# Pairing with a Strand Edge on Cu-Zn Superoxide Dismutase

An exposed strand flanked by polar loops poses a problem of desolvation. Its backbone groups and charged side chains are already well served by water, so a binder must replace the hydrogen bonds it displaces while finding nonpolar surface to bury. Here such a site lies on the Cu-Zn superoxide dismutase of Penicillium, and the binder is an 83-residue miniprotein. All structures and binding outcomes below come from prediction, and none from measurement.

Target sequence: MVRGVAFVRGDSKITGVVNFEQIDEKSPTTISWHLTGNDANAERGFHIHEFGDNTNGCTSAGPHFNPFGRAHGGPGDSERHVGDLGNFKTDAAGNSKGTMKDNLVKLIGLESVLGRTLVIHAGTDDLGKGHDAESKSTGNAGPRPSCGVIGLAAEPSCAARPSSLKSLSPSHL

Starting binder: DEEYNRIGQKIFEQIMKKFNIDLKDAKLLKIINMKEVEDRVFSGLEVEYKGKTHSAKALFDLKTEKVLDYYFGLPNKNESYFQ

The binder's first strand lies along the target, with the backbones of binder I32, M34 and E36 hydrogen-bonded to those of target N103, K101 and T99, respectively. Its N-terminus meets target P28 and K101, while its second and third strands reach the target loop around D77 and S78. Mutations are always in the binder, and each design is compared with its parent, the best design up to that point.

## 1. E36->Q/K57->A

Binder E36 pairs with target T99 through the backbone and rests against it. Binder K57 forms a salt bridge with target D77, close to the like-charged target K129.

Computed binding goes down sharply, and no reliable pose emerges. The lost salt bridge is a plausible cause, although this design alone cannot separate the two mutations.

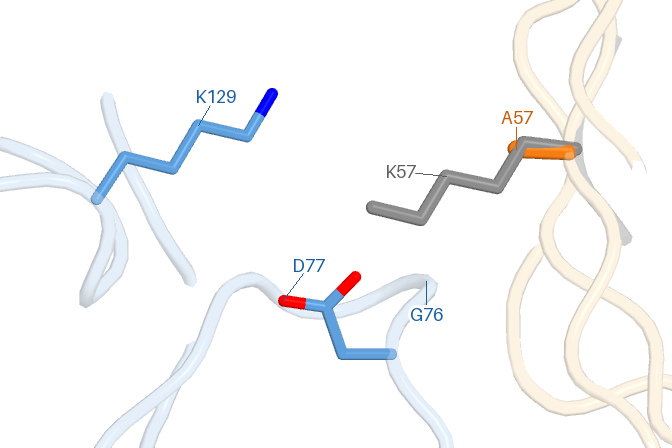
K57->A, laid onto the parent's pose near target G76, D77 and K129, with the old side chain in gray, the new one in orange and target residues in blue. Here and below, any dashes link polar atoms that lie close in one sampled model; the text goes by what most predictions agree on, which may be fewer bonds.

## 2. Y4->M

In the binder's first helix, Y4 lies against target P28 and K101.

The mutation is predicted to be harmless but brings no gain, so tyrosine stays. Methionine touches the same residues, suggesting that a flexible nonpolar chain can cover the proline ring and lysine stem about as well as an aromatic ring.

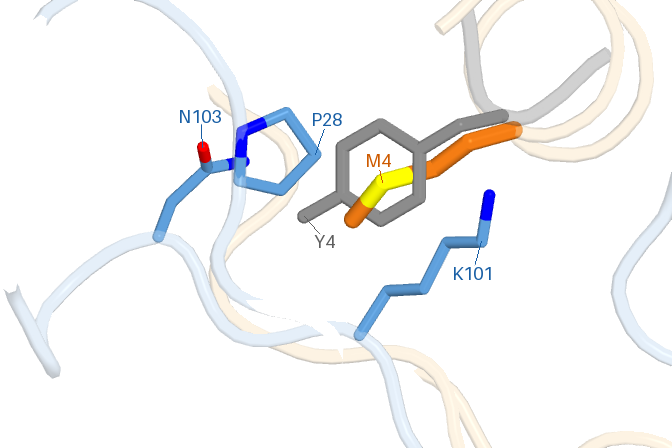
Y4->M beside target P28, K101 and N103.

## 3. K57->A

Binder K57, the salt-bridge partner of target D77, is now shortened on its own.

The design ranks far lower, and the prediction settles on no dependable complex. This mutation is therefore enough to account for the result of design 1. Alanine has neither the charge nor the reach to engage D77, an attraction that apparently outweighs any repulsion from target K129.

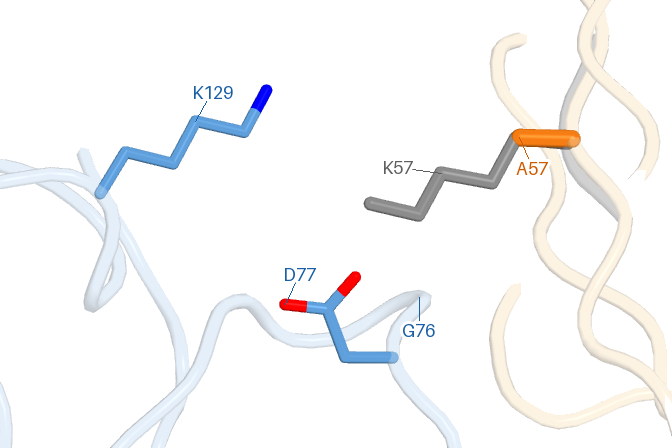
K57->A, overlaid on the parent's pose, with target G76, D77 and K129.

## 4. I32->A/E36->Y

Binder I32 fits against target G76 and S78 while its backbone pairs with N103. Binder E36 sits on target T99.

Predicted affinity is much lower, with no trustworthy pose to inspect. Alanine may leave a gap against the loop, or tyrosine may be awkward at the end of the paired strand; either or both could be responsible.

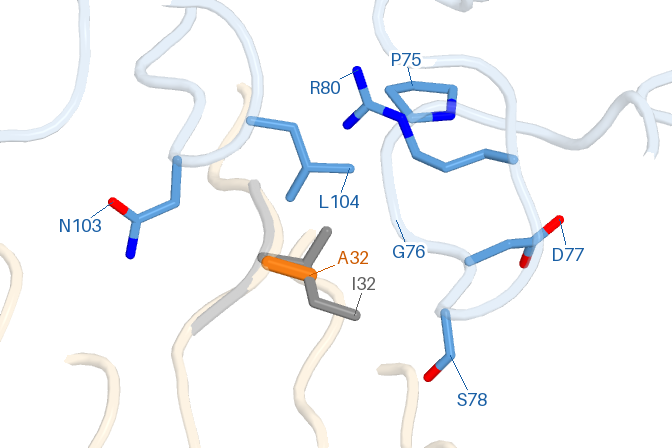
I32->A, placed on the parent's pose, near target G76, S78, N103 and L104.

## 5. D1->K/I31->S

Binder D1 touches target P28 and forms a salt bridge with K101. Binder I31 makes a backbone hydrogen bond to target N103.

The pair is predicted to be very harmful, leaving the binder's placement uncertain. Lysine would put a positive charge beside target K101, and serine favors a strand less than isoleucine does. Both explanations are reasonable, but neither is isolated.

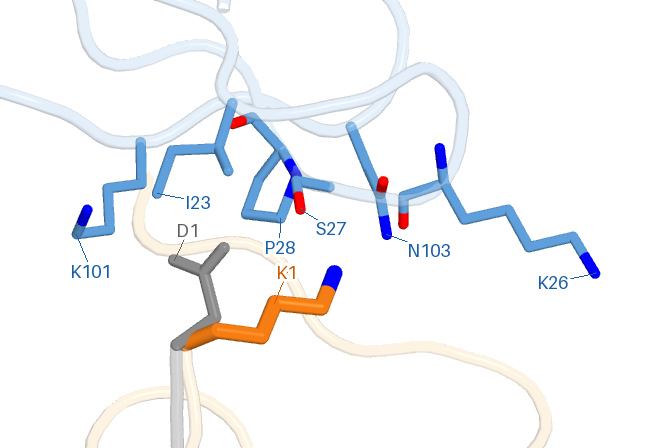
D1->K, superimposed on the parent's pose, near target P28, K101 and N103.

## 6. N33->Y

Binder N33 rests against target P75 and hydrogen-bonds to D102.

The modelled interface deteriorates severely, and no convincing pose remains. The position lies in the middle of the paired strand, where a large, rigid ring might hold the backbones apart. Without a dependable structure, crowding is only an inference.

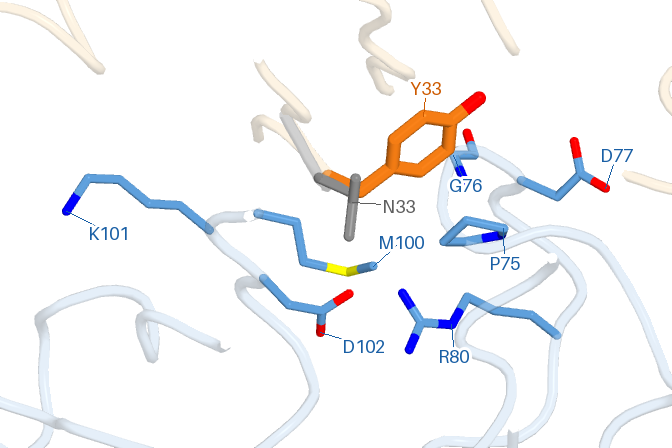
N33->Y, set on the parent's pose, among target P75, G76, R80, M100 and D102.

## 7. N33->L

The same asparagine, between target P75 and D102, is replaced by a nonpolar residue of similar size.

Computed binding holds roughly level, and the parent is kept. Leucine gives up the hydrogen bond but contacts target P75, G76, M100 and D102. The added packing may compensate, which points to size, more than the missing hydrogen bond, as the difficulty with tyrosine.

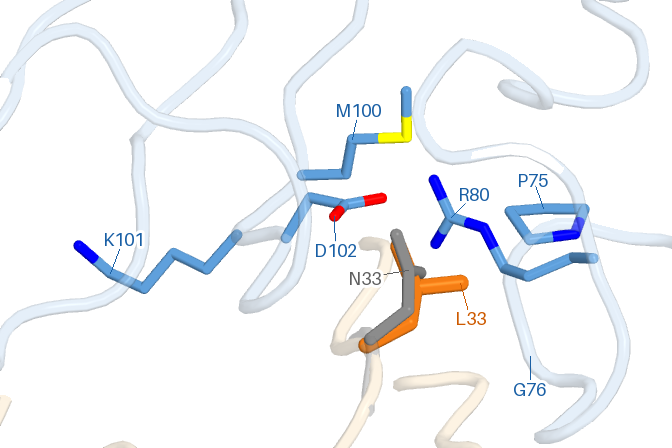
N33->L with target P75, G76, M100 and D102.

## 8. K30->F

Binder K30, in the first strand, only grazes target N103.

Predicted affinity is higher, and this design becomes the parent. Phenylalanine lies against both N103 and L104 of the target, probably burying nonpolar surface that lysine left open. The gain comes even though binder I32 loses contact with target S78 and binder E79 moves near the like-charged target D77.

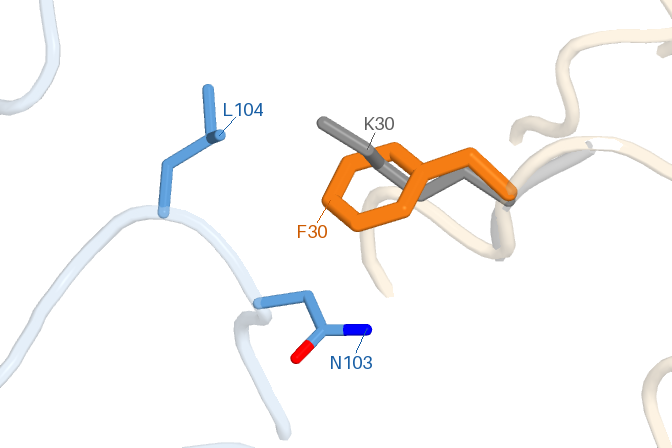
K30->F beside target N103 and L104.

## 9. K35->M/S55->N

Binder K35 lies along target M100 and hydrogen-bonds to the backbone of N87. Binder S55, in the third strand, has no lasting contact with the target.

The modelled interface improves, and both mutations are carried forward with F30. M35 keeps the contact with target M100 without the hydrogen bond. N55 hydrogen-bonds to the backbone of target G76 and S78 and nestles against D77 and S78. Nearby, binder I32 trades target G76 for L104, while binder N33 and K57 settle against target D102 and G76, respectively. An amide suits the exposed backbone of a loop, making N55 an attractive explanation, but the credit belongs to the pair.

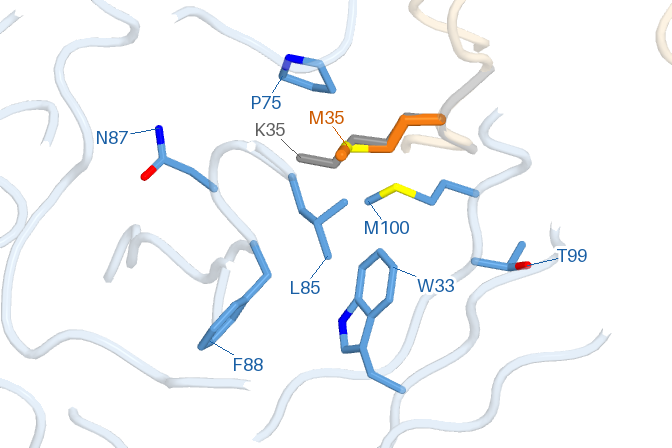
K35->M near target W33, N87 and M100.

## 10. K77->I

Binder K77 sits in a loop and makes no persistent contact with the target.

The design ranks about level with the parent and is not adopted. Isoleucine also stays clear of the target, so its hydrophobic surface presumably has nothing there to cover.

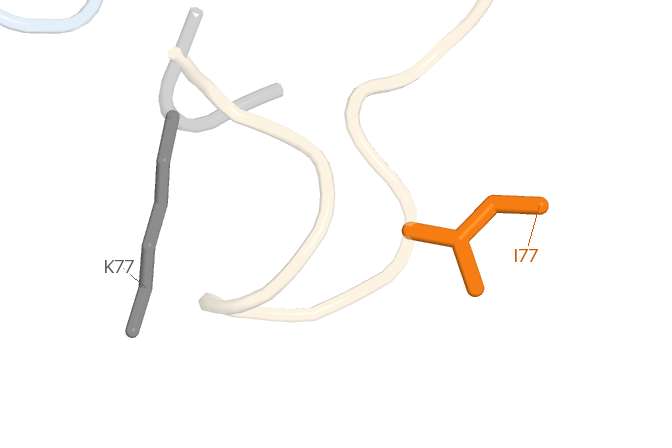
K77->I, with the old binder laid onto the new pose and no target residue close enough to draw.

## 11. E36->V

Binder E36 touches target T99 and pairs with its backbone.

Predicted affinity is essentially unchanged, and glutamate remains. Valine, a good strand former, preserves both interactions. The negative charge thus seems dispensable, though this does not show that the larger tyrosine of design 4 would fit.

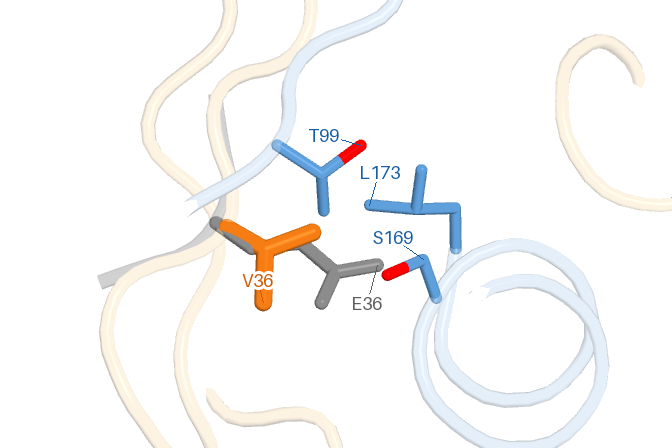
E36->V with target T99, S169 and L173.

## 12. M35->Y

Binder M35 rests against target M100.

The exchange is predicted to be harmless, with no advantage that would displace methionine. Tyrosine reaches target W33, N87 and M100 and restores a hydrogen bond to the N87 backbone. Meanwhile, binder D1 loses its packing against target K101, and binder N33 its packing against target D102. There is evidently room for a ring here, but its gains may be offset elsewhere.

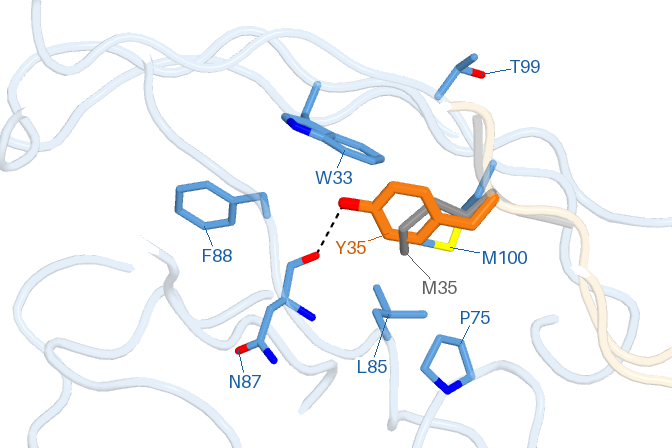
M35->Y among target W33, N87 and M100.

## 13. F30->Y/I32->V

Binder F30 covers target N103 and L104. In this parent, binder I32 touches target S78 and L104 and pairs with the N103 backbone.

Computed binding goes down. Y30 keeps the ring's contacts and adds a hydrogen bond to the N103 backbone, while V32 retains its pairing and L104 contact but no longer reaches S78. Binder N33 and E36 also lose packing against target D102 and T99. The shorter valine may loosen the fit, although a cost from the new hydroxyl cannot be excluded.

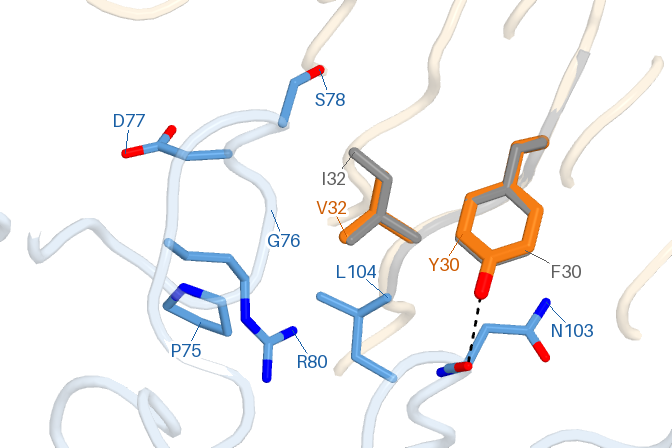
F30->Y/I32->V near target S78, N103 and L104.

## 14. I32->R/N76->D

Binder I32 sits between target S78 and L104, and binder N76 only brushes target E79.

This design ranks far lower. R32 keeps the isoleucine's contacts, reaches target D77 and hydrogen-bonds to the G76 backbone, while binder D76 just skims target S78. Some peripheral contacts appear, but binder N33 loses its hydrogen bond to target D102, and binder E36 and E46 lose packing against target T99 and S78. The long, charged arginine may disturb the strand's seating, or the aspartate may be unwelcome beside an acidic loop.

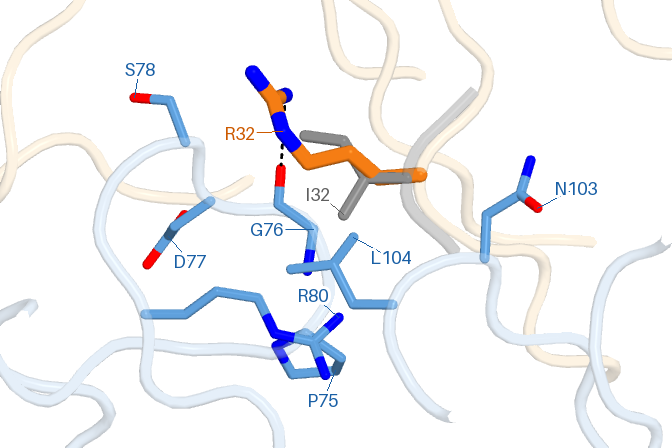
I32->R with target G76, D77, S78, N103 and L104.

## 15. D1->L/E46->F

Binder D1 lies against target P28 and K101, forming a salt bridge with the latter. Binder E46 touches target S78.

Together the mutations are predicted to be harmful. The pose shifts, with L1 touching only P28 and F46 resting on S78. Loss of the salt bridge would fit design 5, which also removes the aspartate, but a second mutation clouds the inference each time.

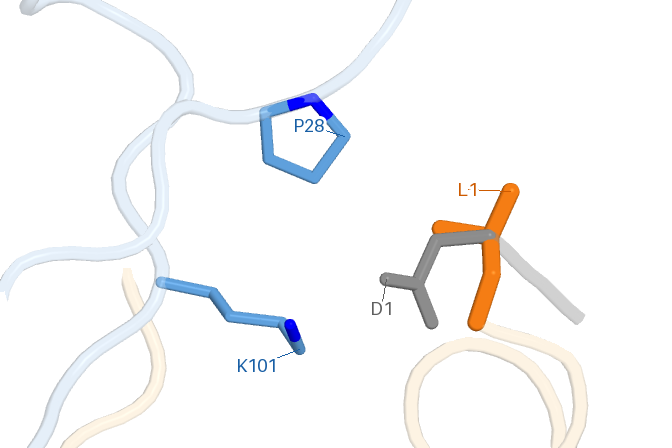
D1->L beside target P28 and K101.

## 16. E46->D

Binder E46, in the second strand, leans on target S78.

The modelled interface neither improves nor deteriorates appreciably, so the parent stands. The shorter aspartate hydrogen-bonds to S78 in place of packing there, and binder N33 loses its packing against target D102. Either acid seems adequate next to the serine.

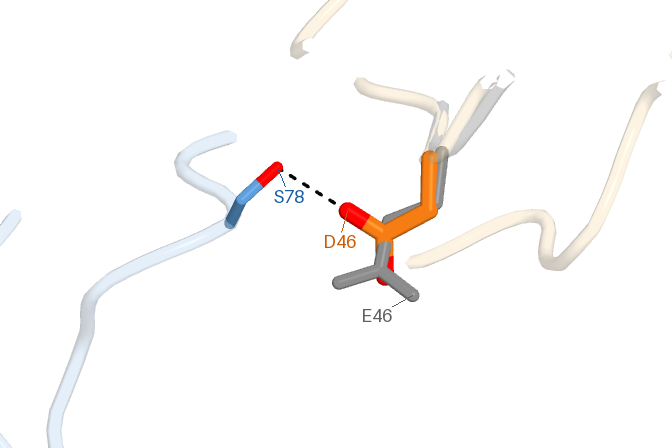
E46->D next to target S78.

## 17. N55->W

Binder N55 hydrogen-bonds to the backbone of target G76 and S78 and contacts D77 and S78.

Predicted affinity is lower. Tryptophan keeps the packing and the bond to G76 but loses the bond to S78. Binder I32 regains target G76, while binder K57 loses it and binder N33 packs less against target D102. A compact amide, able both to donate and to accept hydrogen bonds, probably matches this loop better than a bulky indole.

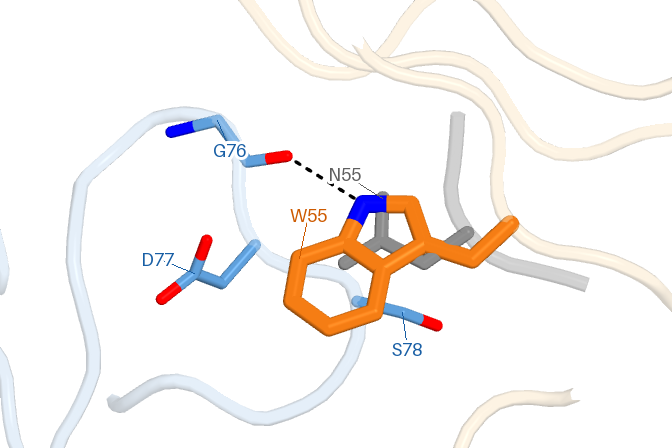
N55->W against target G76, D77 and S78.

## 18. N33->H/M34->W

Binder N33 contacts target P75 and D102, hydrogen-bonding to the latter. Binder M34 pairs with the backbone of target K101.

The design ranks lower than the parent. H33 keeps the hydrogen bond and touches target P75 and M100, W34 keeps its backbone pairing, and binder F42 gains target G76. However, binder E36 loses both its pairing and its packing with target T99, and binder D1 leaves target P28. Extra bulk at either position may pry the end of the strand loose.

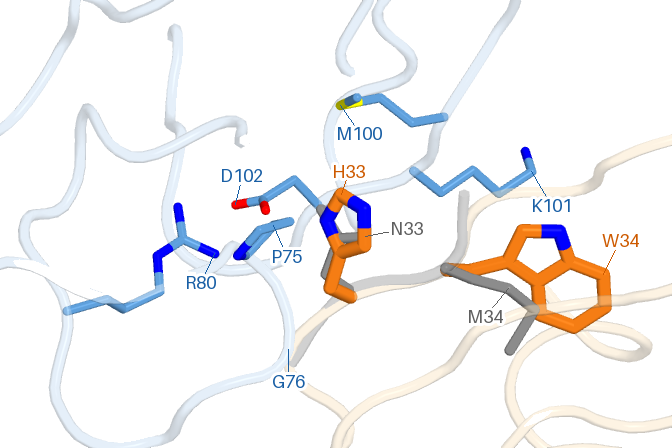
N33->H/M34->W near target P75, M100, K101 and D102.

## What this site asks of a binder

The best design overall is design 9, carrying K30->F/K35->M/S55->N. It ranks far higher than the starting binder, and its interface is predicted with confidence.

Final binder: DEEYNRIGQKIFEQIMKKFNIDLKDAKLLFIINMMEVEDRVFSGLEVEYKGKTHNAKALFDLKTEKVLDYYFGLPNKNESYFQ

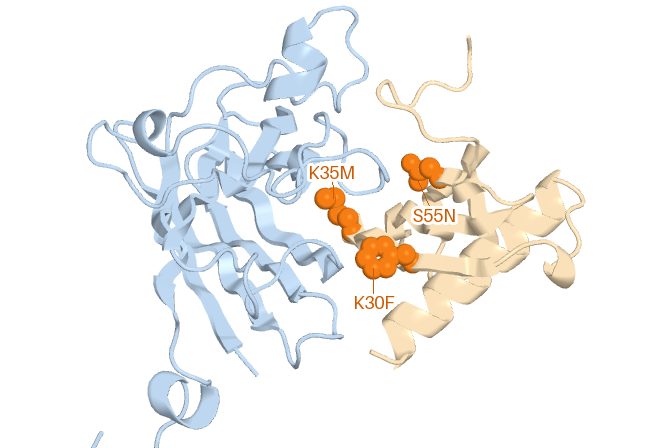
The whole final complex, with the target in pale blue, the binder in pale orange and side chains that differ from the start as orange spheres.

The predictions favor a strand whose positions 32, 34 and 36 pair with the target backbone at N103, K101 and T99. Along it, they favor phenylalanine at 30 to cover target N103 and L104, and a modest side chain such as asparagine or leucine at 33. At the target's G76 to S78 loop, they favor lysine at binder 57 opposite D77 and a compact amide at 55. Isoleucine at 32 and aspartate at 1, opposite target K101, are prudent to keep, although the evidence for both comes only from paired mutations.

There is more latitude at other binder positions: tyrosine or methionine at 4 and 35, glutamate or valine at 36, and either acid at 46. The predictions argue against removing the lysine at 57 or placing a large ring at 33 or 55, and they do not reward new contacts that come at the expense of the paired strand.